The starting design is a helical minibinder of 94 residues that lays its first and third helices against the Lin1244/Lin1753-like N-terminal domain-containing protein from Parabacteroides. All structures and binding outcomes described here are computed, not measured.

Target sequence: MSYKENYQRMIRRNKATGYAIYDCLLKAYRKHAESMDVSGITDRDISRISEMLLVSERWIRHILCKYHLFFVITDQYYPEEEWKDEETEV

Starting design: MSIKQRVKRVKIFIKALEVQIELVKSFNIEEYDEDLEEAEKNVEIFKKKVNKDQTEESLKELVKEVLKQIKIMEKVQDKAEEEEEKKKKKKKKK

Predicted starting complex, target first:
Amino acid sequence: MSYKENYQRMIRRNKATGYAIYDCLLKAYRKHAESMDVSGITDRDISRISEMLLVSERWIRHILCKYHLFFVITDQYYPEEEWKDEETEV
Amino acid sequence: MSIKQRVKRVKIFIKALEVQIELVKSFNIEEYDEDLEEAEKNVEIFKKKVNKDQTEESLKELVKEVLKQIKIMEKVQDKAEEEEEKKKKKKKKK
């Protein structure tokens, strides 16, 4: 399933709240990149997003983990490219 | 929460509302054209308000207005998905 299809599926299932969470996750990662920090999405990022949007950390982790929009290196999540065409994975 | 953070939160939800409006439009159901037109008008109003009046009180009220419009669009999406499902069932039965 391609990144675009995964994104559309996430939006359809989670609606506006899903977009808001996703946007905040991308912005948190971009802040790390701007400061030359190689970390991905941290537990601190998730906590700050939860307070900002008044949504549960469980919902944020659902968006982070269940739609193949982020990948994992050493227990941290990094965004996939937004328009990357991704074939179905095993 | 700082004023900058409150502005950012309002802008995030305005963008989220825009994304949801486009999703609802993708169903191509004329019954909801008035709801969509009203939502688009409100988006433009929200964008102007967030840039003009950035007091704590105004931003708190504005985010409530944006979330209210989001709830309306979520209900419209639910109705649109229900109609889509009914059409699929009728098509199978015919």

The binder's first helix runs along a largely nonpolar strip, from target M52 and L53, past A20, A16 and Y19, to I11 and R12. Its third helix adds salt bridges, binder D78 with target K15 and binder E84 with target R12. Changes are always to the binder, and each mutant is compared with the parent sequence, the best design up to that point.

## Mutant 1

With I to W at position 12, V to F at 19 and Q to D at 20, the modelled interface deteriorates sharply. Binder I12 normally rests on target A20 and C24, and binder V19 on target I11 and Y19. The mutant has no reliable placement, possibly because aromatic rings overfill these sites.

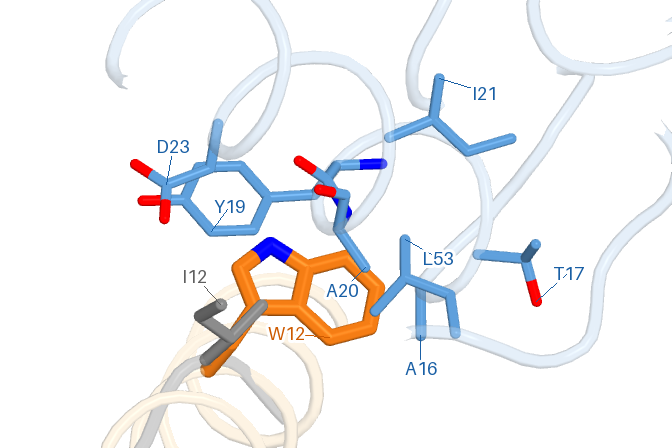
I to W at position 12, overlaid on the parent's pose near target A20 and L53, with the old side chain gray, the new orange and target residues blue. Dashes in these pictures mark polar contacts in a single prediction; the discussion ignores those that don't recur across predictions.

## Mutant 2

Changing F to Y at position 13 and A to H at 16 brings a large predicted loss. The parent's F13 touches target A20 and L53, while its A16 faces target A16 and Y19. No dependable pose emerges; histidine may need more room than the alanine site offers.

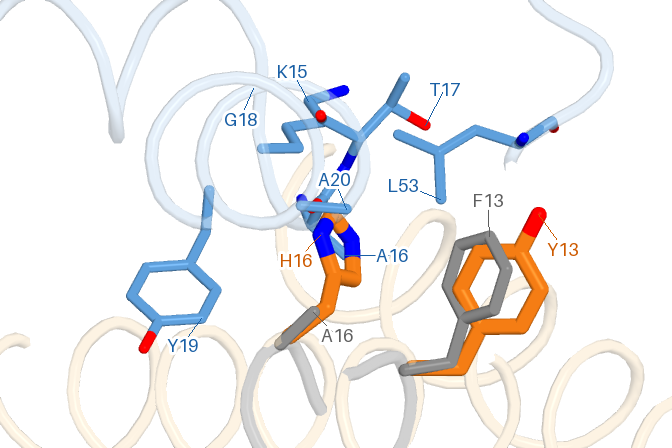
F to Y at 13 and A to H at 16, overlaid on the parent's pose by target A16, Y19 and L53.

## Mutant 3

L to F at position 23, Q to F at 77 and E to I at 81 give a predicted loss. Binder F23 keeps target I11 but trades R12 for Y7 and Q8. Binder F77 leans on target R12 without glutamine's hydrogen bond to its backbone, and I81 only grazes it. Binder K15 gains a salt bridge to target D23, apparently too little compensation, as binder V19 leaves target I11 and binder F27 leaves target R12.

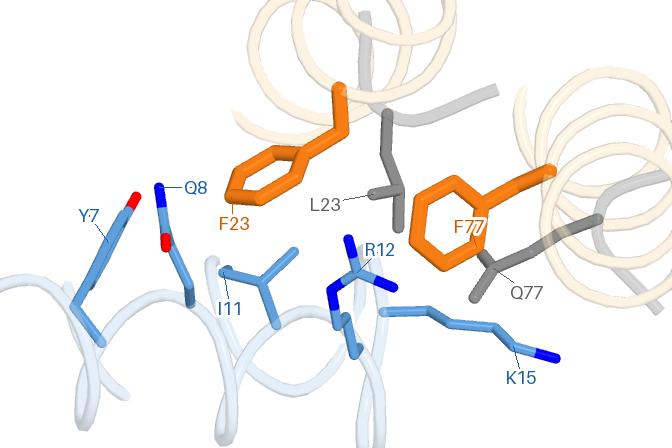
L to F at 23 and Q to F at 77, with target Y7, I11 and R12.

## Mutant 4

The modelled interface deteriorates greatly with I to L at position 12 and Q to E at 20, leaving the pose uncertain. Leucine branches differently from isoleucine and may fit target A20 and C24 less well. Alternatively, a charge may be unwelcome where binder Q20 skims target K15 and A16.

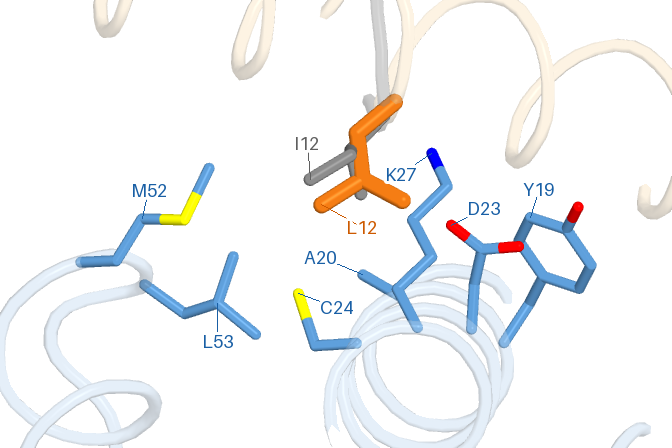
I to L at 12, near target A20 and C24.

## Mutant 5

I to K at position 12 and E to G at 81 produce a steep predicted loss, with no trustworthy pose. Lysine brings charge to the nonpolar contact with target A20 and C24. Binder E81 scarcely reaches the target, although glycine there could loosen the helix.

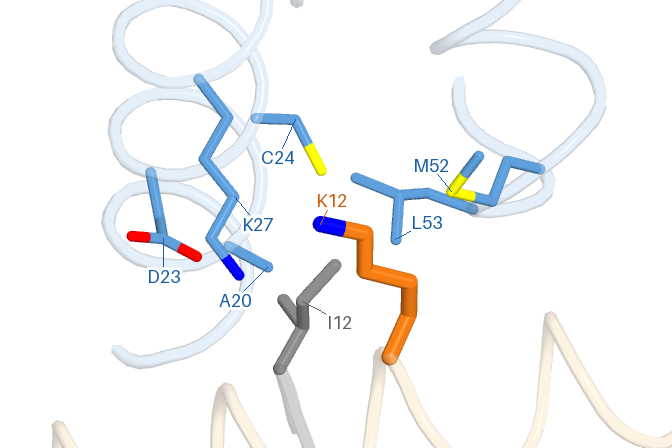
I to K at 12, near target A20, D23 and C24.

## Mutant 6

When E changes to L at both positions 81 and 84, the modelled interface deteriorates. Binder L81 now lies against target R12, but the salt bridge from binder E84 disappears, and binder L23 and F27 lose touch with that arginine. Nonpolar contact here seems a poor substitute for charge pairing.

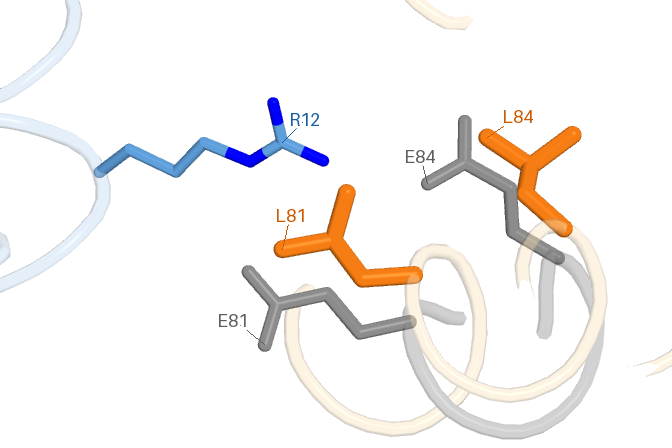
E to L at 81 and 84, with target R12.

## Mutant 7

A large predicted loss follows E to R at position 74, D to N at 78 and E to Q at 81. In the parent, E74 touches target K15 and D78 forms a salt bridge with it. Removing acids and adding a positive charge beside this lysine could explain why the mutant cannot be placed reliably.

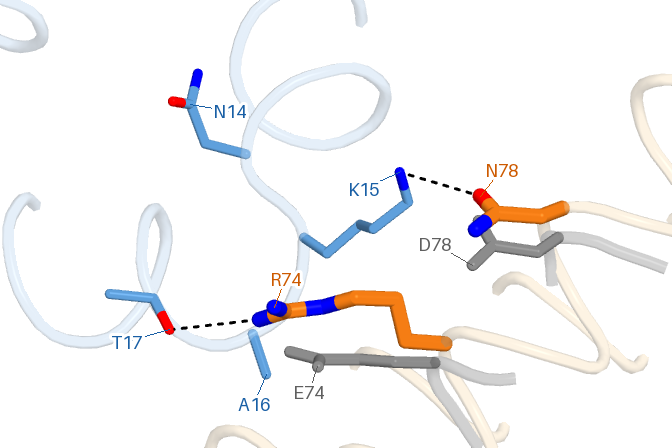
E to R at 74 and D to N at 78, near target K15.

## Mutant 8

With Q to H at position 5, K to R at 15 and Q to F at 20, the predicted loss is severe and the pose unresolved. Binder K15 normally lies on target Y19, whereas binder Q5 and Q20 only brush the target. These contacts do not identify a cause.

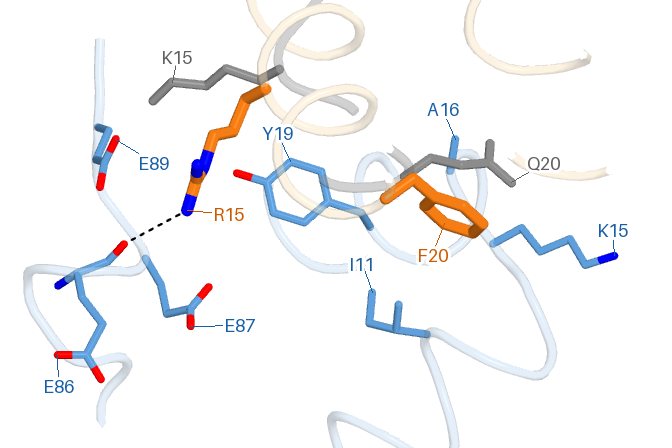
K to R at 15 and Q to F at 20, near target A16 and Y19.

## Mutant 9

A to L at position 16 and Q to G at 20 make the modelled interface deteriorate badly, and no convincing pose remains. Leucine may hold the binder away from target A16 and Y19, where alanine allows a close approach. Glycine could also destabilize the first helix.

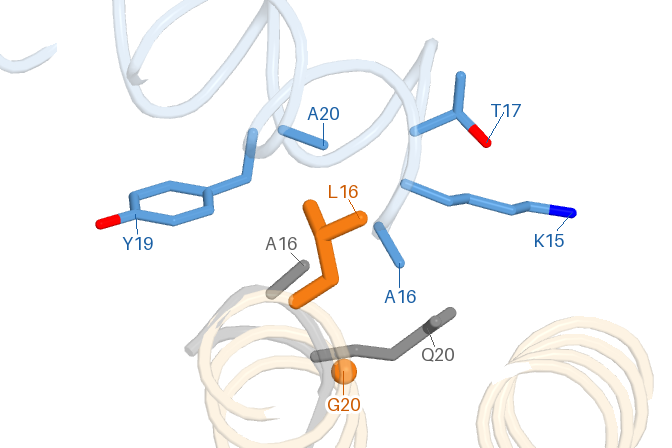
A to L at 16 and Q to G at 20, overlaid on the parent's pose by target A16 and Y19.

## Mutant 10

K to F at position 15, F to M at 27 and E to N at 81 cause a major predicted loss. The parent sets K15 against target Y19 and F27 against target R12, both pairings of a cationic side chain with an aromatic one. The changes remove that chemistry, but without a reliable pose its importance is conjecture.

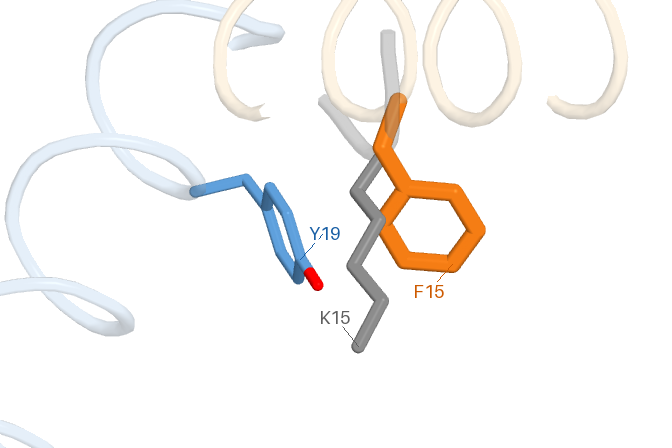
K to F at 15, beside target Y19.

## Mutant 11

The modelled interface deteriorates drastically with K to W at position 15, A to W at 16 and E to D at 81. Adjacent tryptophans replace residues that both touch target Y19. Crowding is a plausible reason that the binder finds no clear placement.

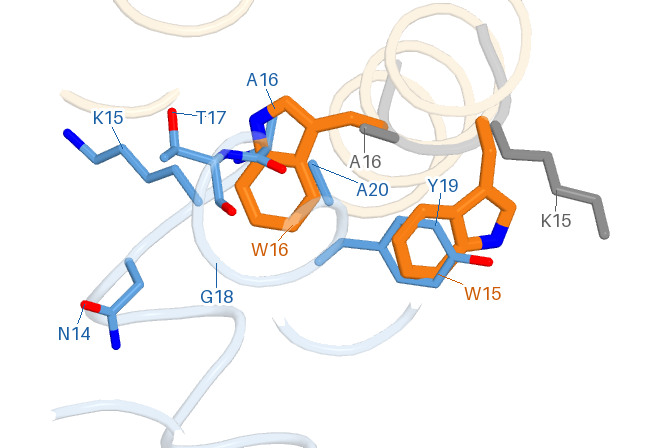
K to W at 15 and A to W at 16, overlaid on the parent's pose by target A16 and Y19.

## Mutant 12

K to R at position 8, A to V at 16 and E to D at 81 yield another large predicted loss, with the pose in doubt. Position 8, which touches target M52, keeps its charge, as does 81. That casts suspicion on valine, perhaps already too bulky opposite target A16.

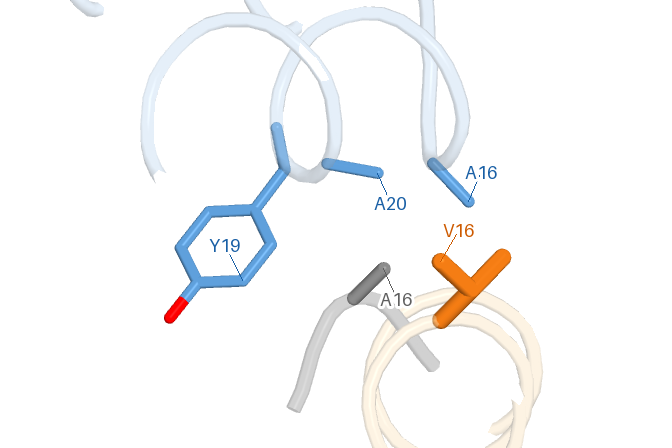
A to V at 16, facing target A16, Y19 and A20.

## Mutant 13

With E to N at position 22 and Q to D at 77, the modelled interface improves. Binder N22 reaches target V90, where glutamate had no lasting contact. Binder D77 replaces glutamine's backbone hydrogen bond with a salt bridge to target R12. Target K15 gains binder L23 and a salt bridge from binder E81, while binder E74 and E84 give up their contacts.

The acids appear better matched to the target's basic pair, though the two changes share the credit. This mutant becomes the parent sequence.

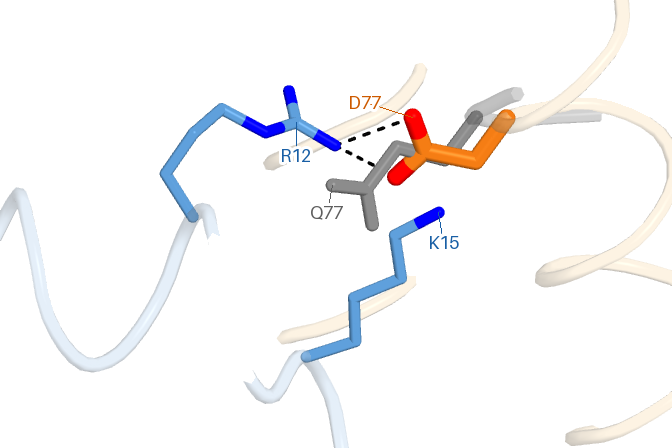
Q to D at 77, with target R12 and K15.

## Mutant 14

V to Y at position 63 and D to L at 77 lead to a heavy predicted loss and no credible pose. Leucine cannot keep the salt bridge to target R12. Binder V63 has no regular target contact, so tyrosine there might act through the binder's own fold.

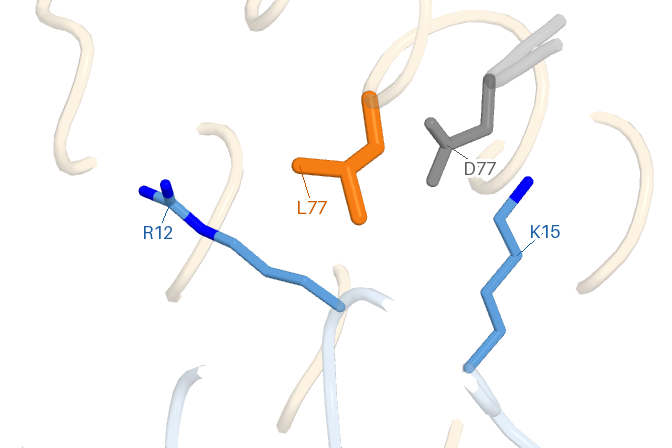
D to L at 77, near target R12 and K15.

## Mutant 15

After A to G at position 16 and V to E at 19, the modelled interface deteriorates severely and the placement becomes unreliable. Glycine removes the methyl group that meets target A16. Glutamate puts a charge where valine touched target I11, Y19 and V90. Either could undermine the nonpolar strip.

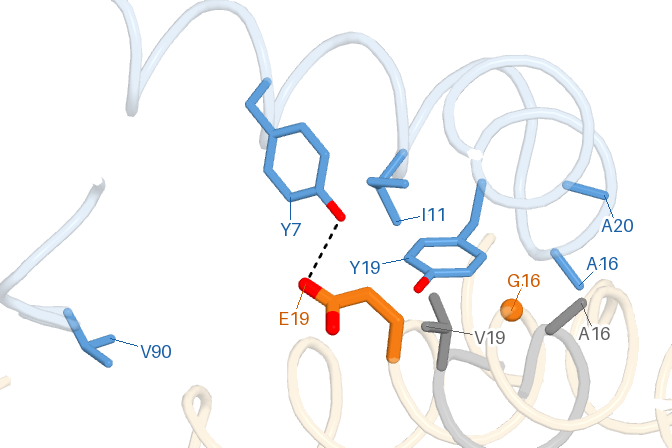
A to G at 16 and V to E at 19, with target I11, A16 and Y19.

## Mutant 16

F to Y at position 13, I to F at 29 and E to K at 40 deliver a predicted gain. Binder Y13 keeps the ring's contacts with target A20 and L53 and adds a hydrogen bond to the L53 backbone. Binder R9 also gains one to the backbone of target M52.

Positions 29 and 40 make no sustained target contact, so tyrosine is the likeliest contributor, though it is not tested alone. In hindsight, this points to histidine as the trouble in mutant 2. All three changes pass into the parent sequence.

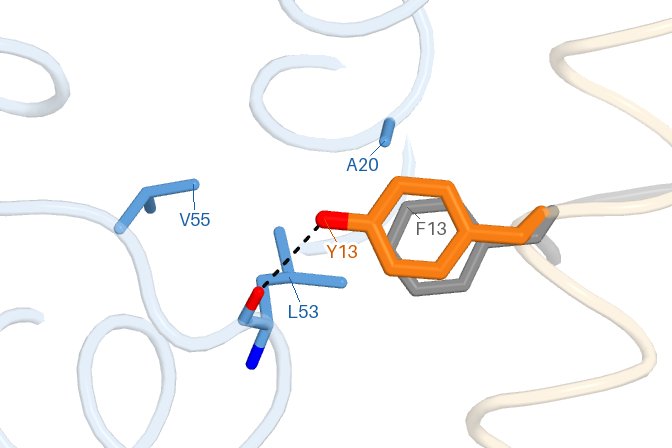
F to Y at 13, with target A20, L53 and V55.

## Mutant 17

Y to M at position 13 and I to L at 70 result in a large predicted loss. Binder L70 still meets target A16, but M13 only grazes target L53 and makes no hydrogen bond. Binder M1 also leaves target M52. A flexible chain seems unable to stand in for the ring.

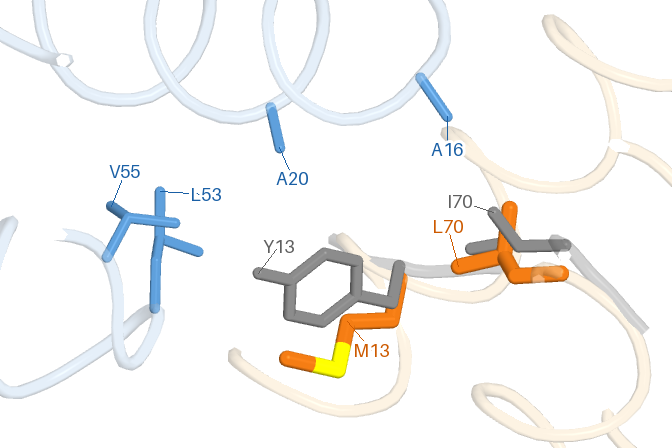
Y to M at 13 and I to L at 70, with target A16, A20 and L53.

## Mutant 18

The modelled interface deteriorates strongly with L to F at position 23 and D to F at 77. Binder F23 retains target I11 but loses R12 and K15. Binder F77 touches both basic residues, but the salt bridges that aspartate made to them are gone, as is that from binder E81 to target K15. As in mutant 3, binder F27 leaves target R12, suggesting that the added rings disturb this region.

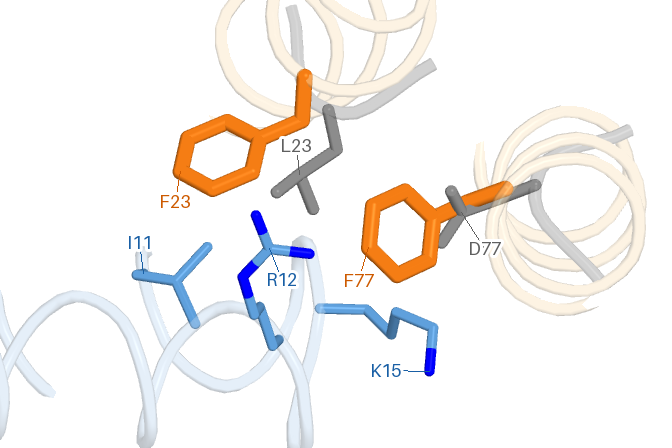
L to F at 23 and D to F at 77, with target I11, R12 and K15.

## Mutant 19

M to W at position 1 and Y to I at 13 incur a large predicted loss. Binder W1 keeps target M52 and adds E51, but I13 makes no persistent contact, and binder I70 leaves target A16. Extra contact at the terminus apparently cannot repay the loss of tyrosine's packing and hydrogen bond.

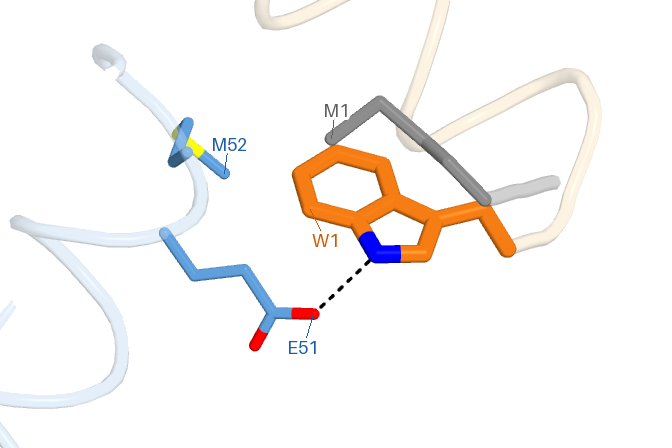
M to W at 1, beside target E51 and M52.

## What the target favors

The best design is mutant 16, a large predicted gain over the start, with a confidently modelled interface. It carries F to Y at position 13, E to N at 22, I to F at 29, E to K at 40 and Q to D at 77.

Final design: MSIKQRVKRVKIYIKALEVQINLVKSFNFEEYDEDLEEAKKNVEIFKKKVNKDQTEESLKELVKEVLKQIKIMEKVDDKAEEEEEKKKKKKKKK

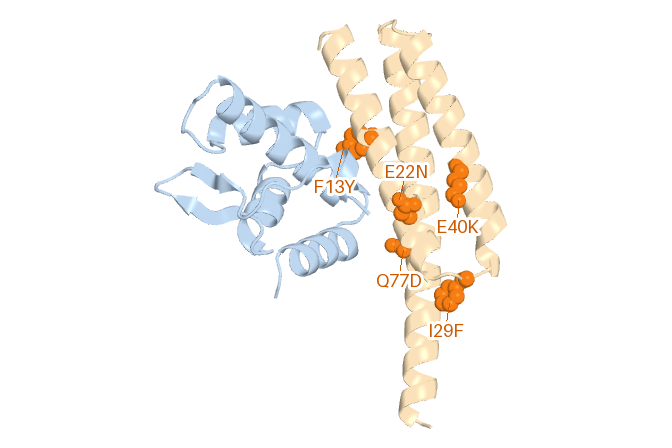
The final complex, with the target pale blue, the binder pale orange and side chains that differ from the start as orange spheres.

The predictions favor a close nonpolar fit along the binder's first helix: isoleucine at 12 against target A20, alanine at 16 opposite target A16, valine at 19 on target Y19, and leucine at 23 by target I11 and R12. Position 13 does best with an aromatic ring, preferably tyrosine, which can hydrogen-bond to the target's L53 backbone. Binder R9, K15 and F27 flank this strip, meeting target M52, Y19 and R12 respectively. On the third helix, the predictions favor acids at 77, 78 and 81, paired with target R12 and K15.

They disfavor added bulk at binder positions 16, 19 and 23, charge at 12 or 19, glycine in the contacting helices, loss of the ring at 13, and nonpolar replacements for the acids. Because every mutant combines changes, these preferences are inferences from recurring patterns and contacts.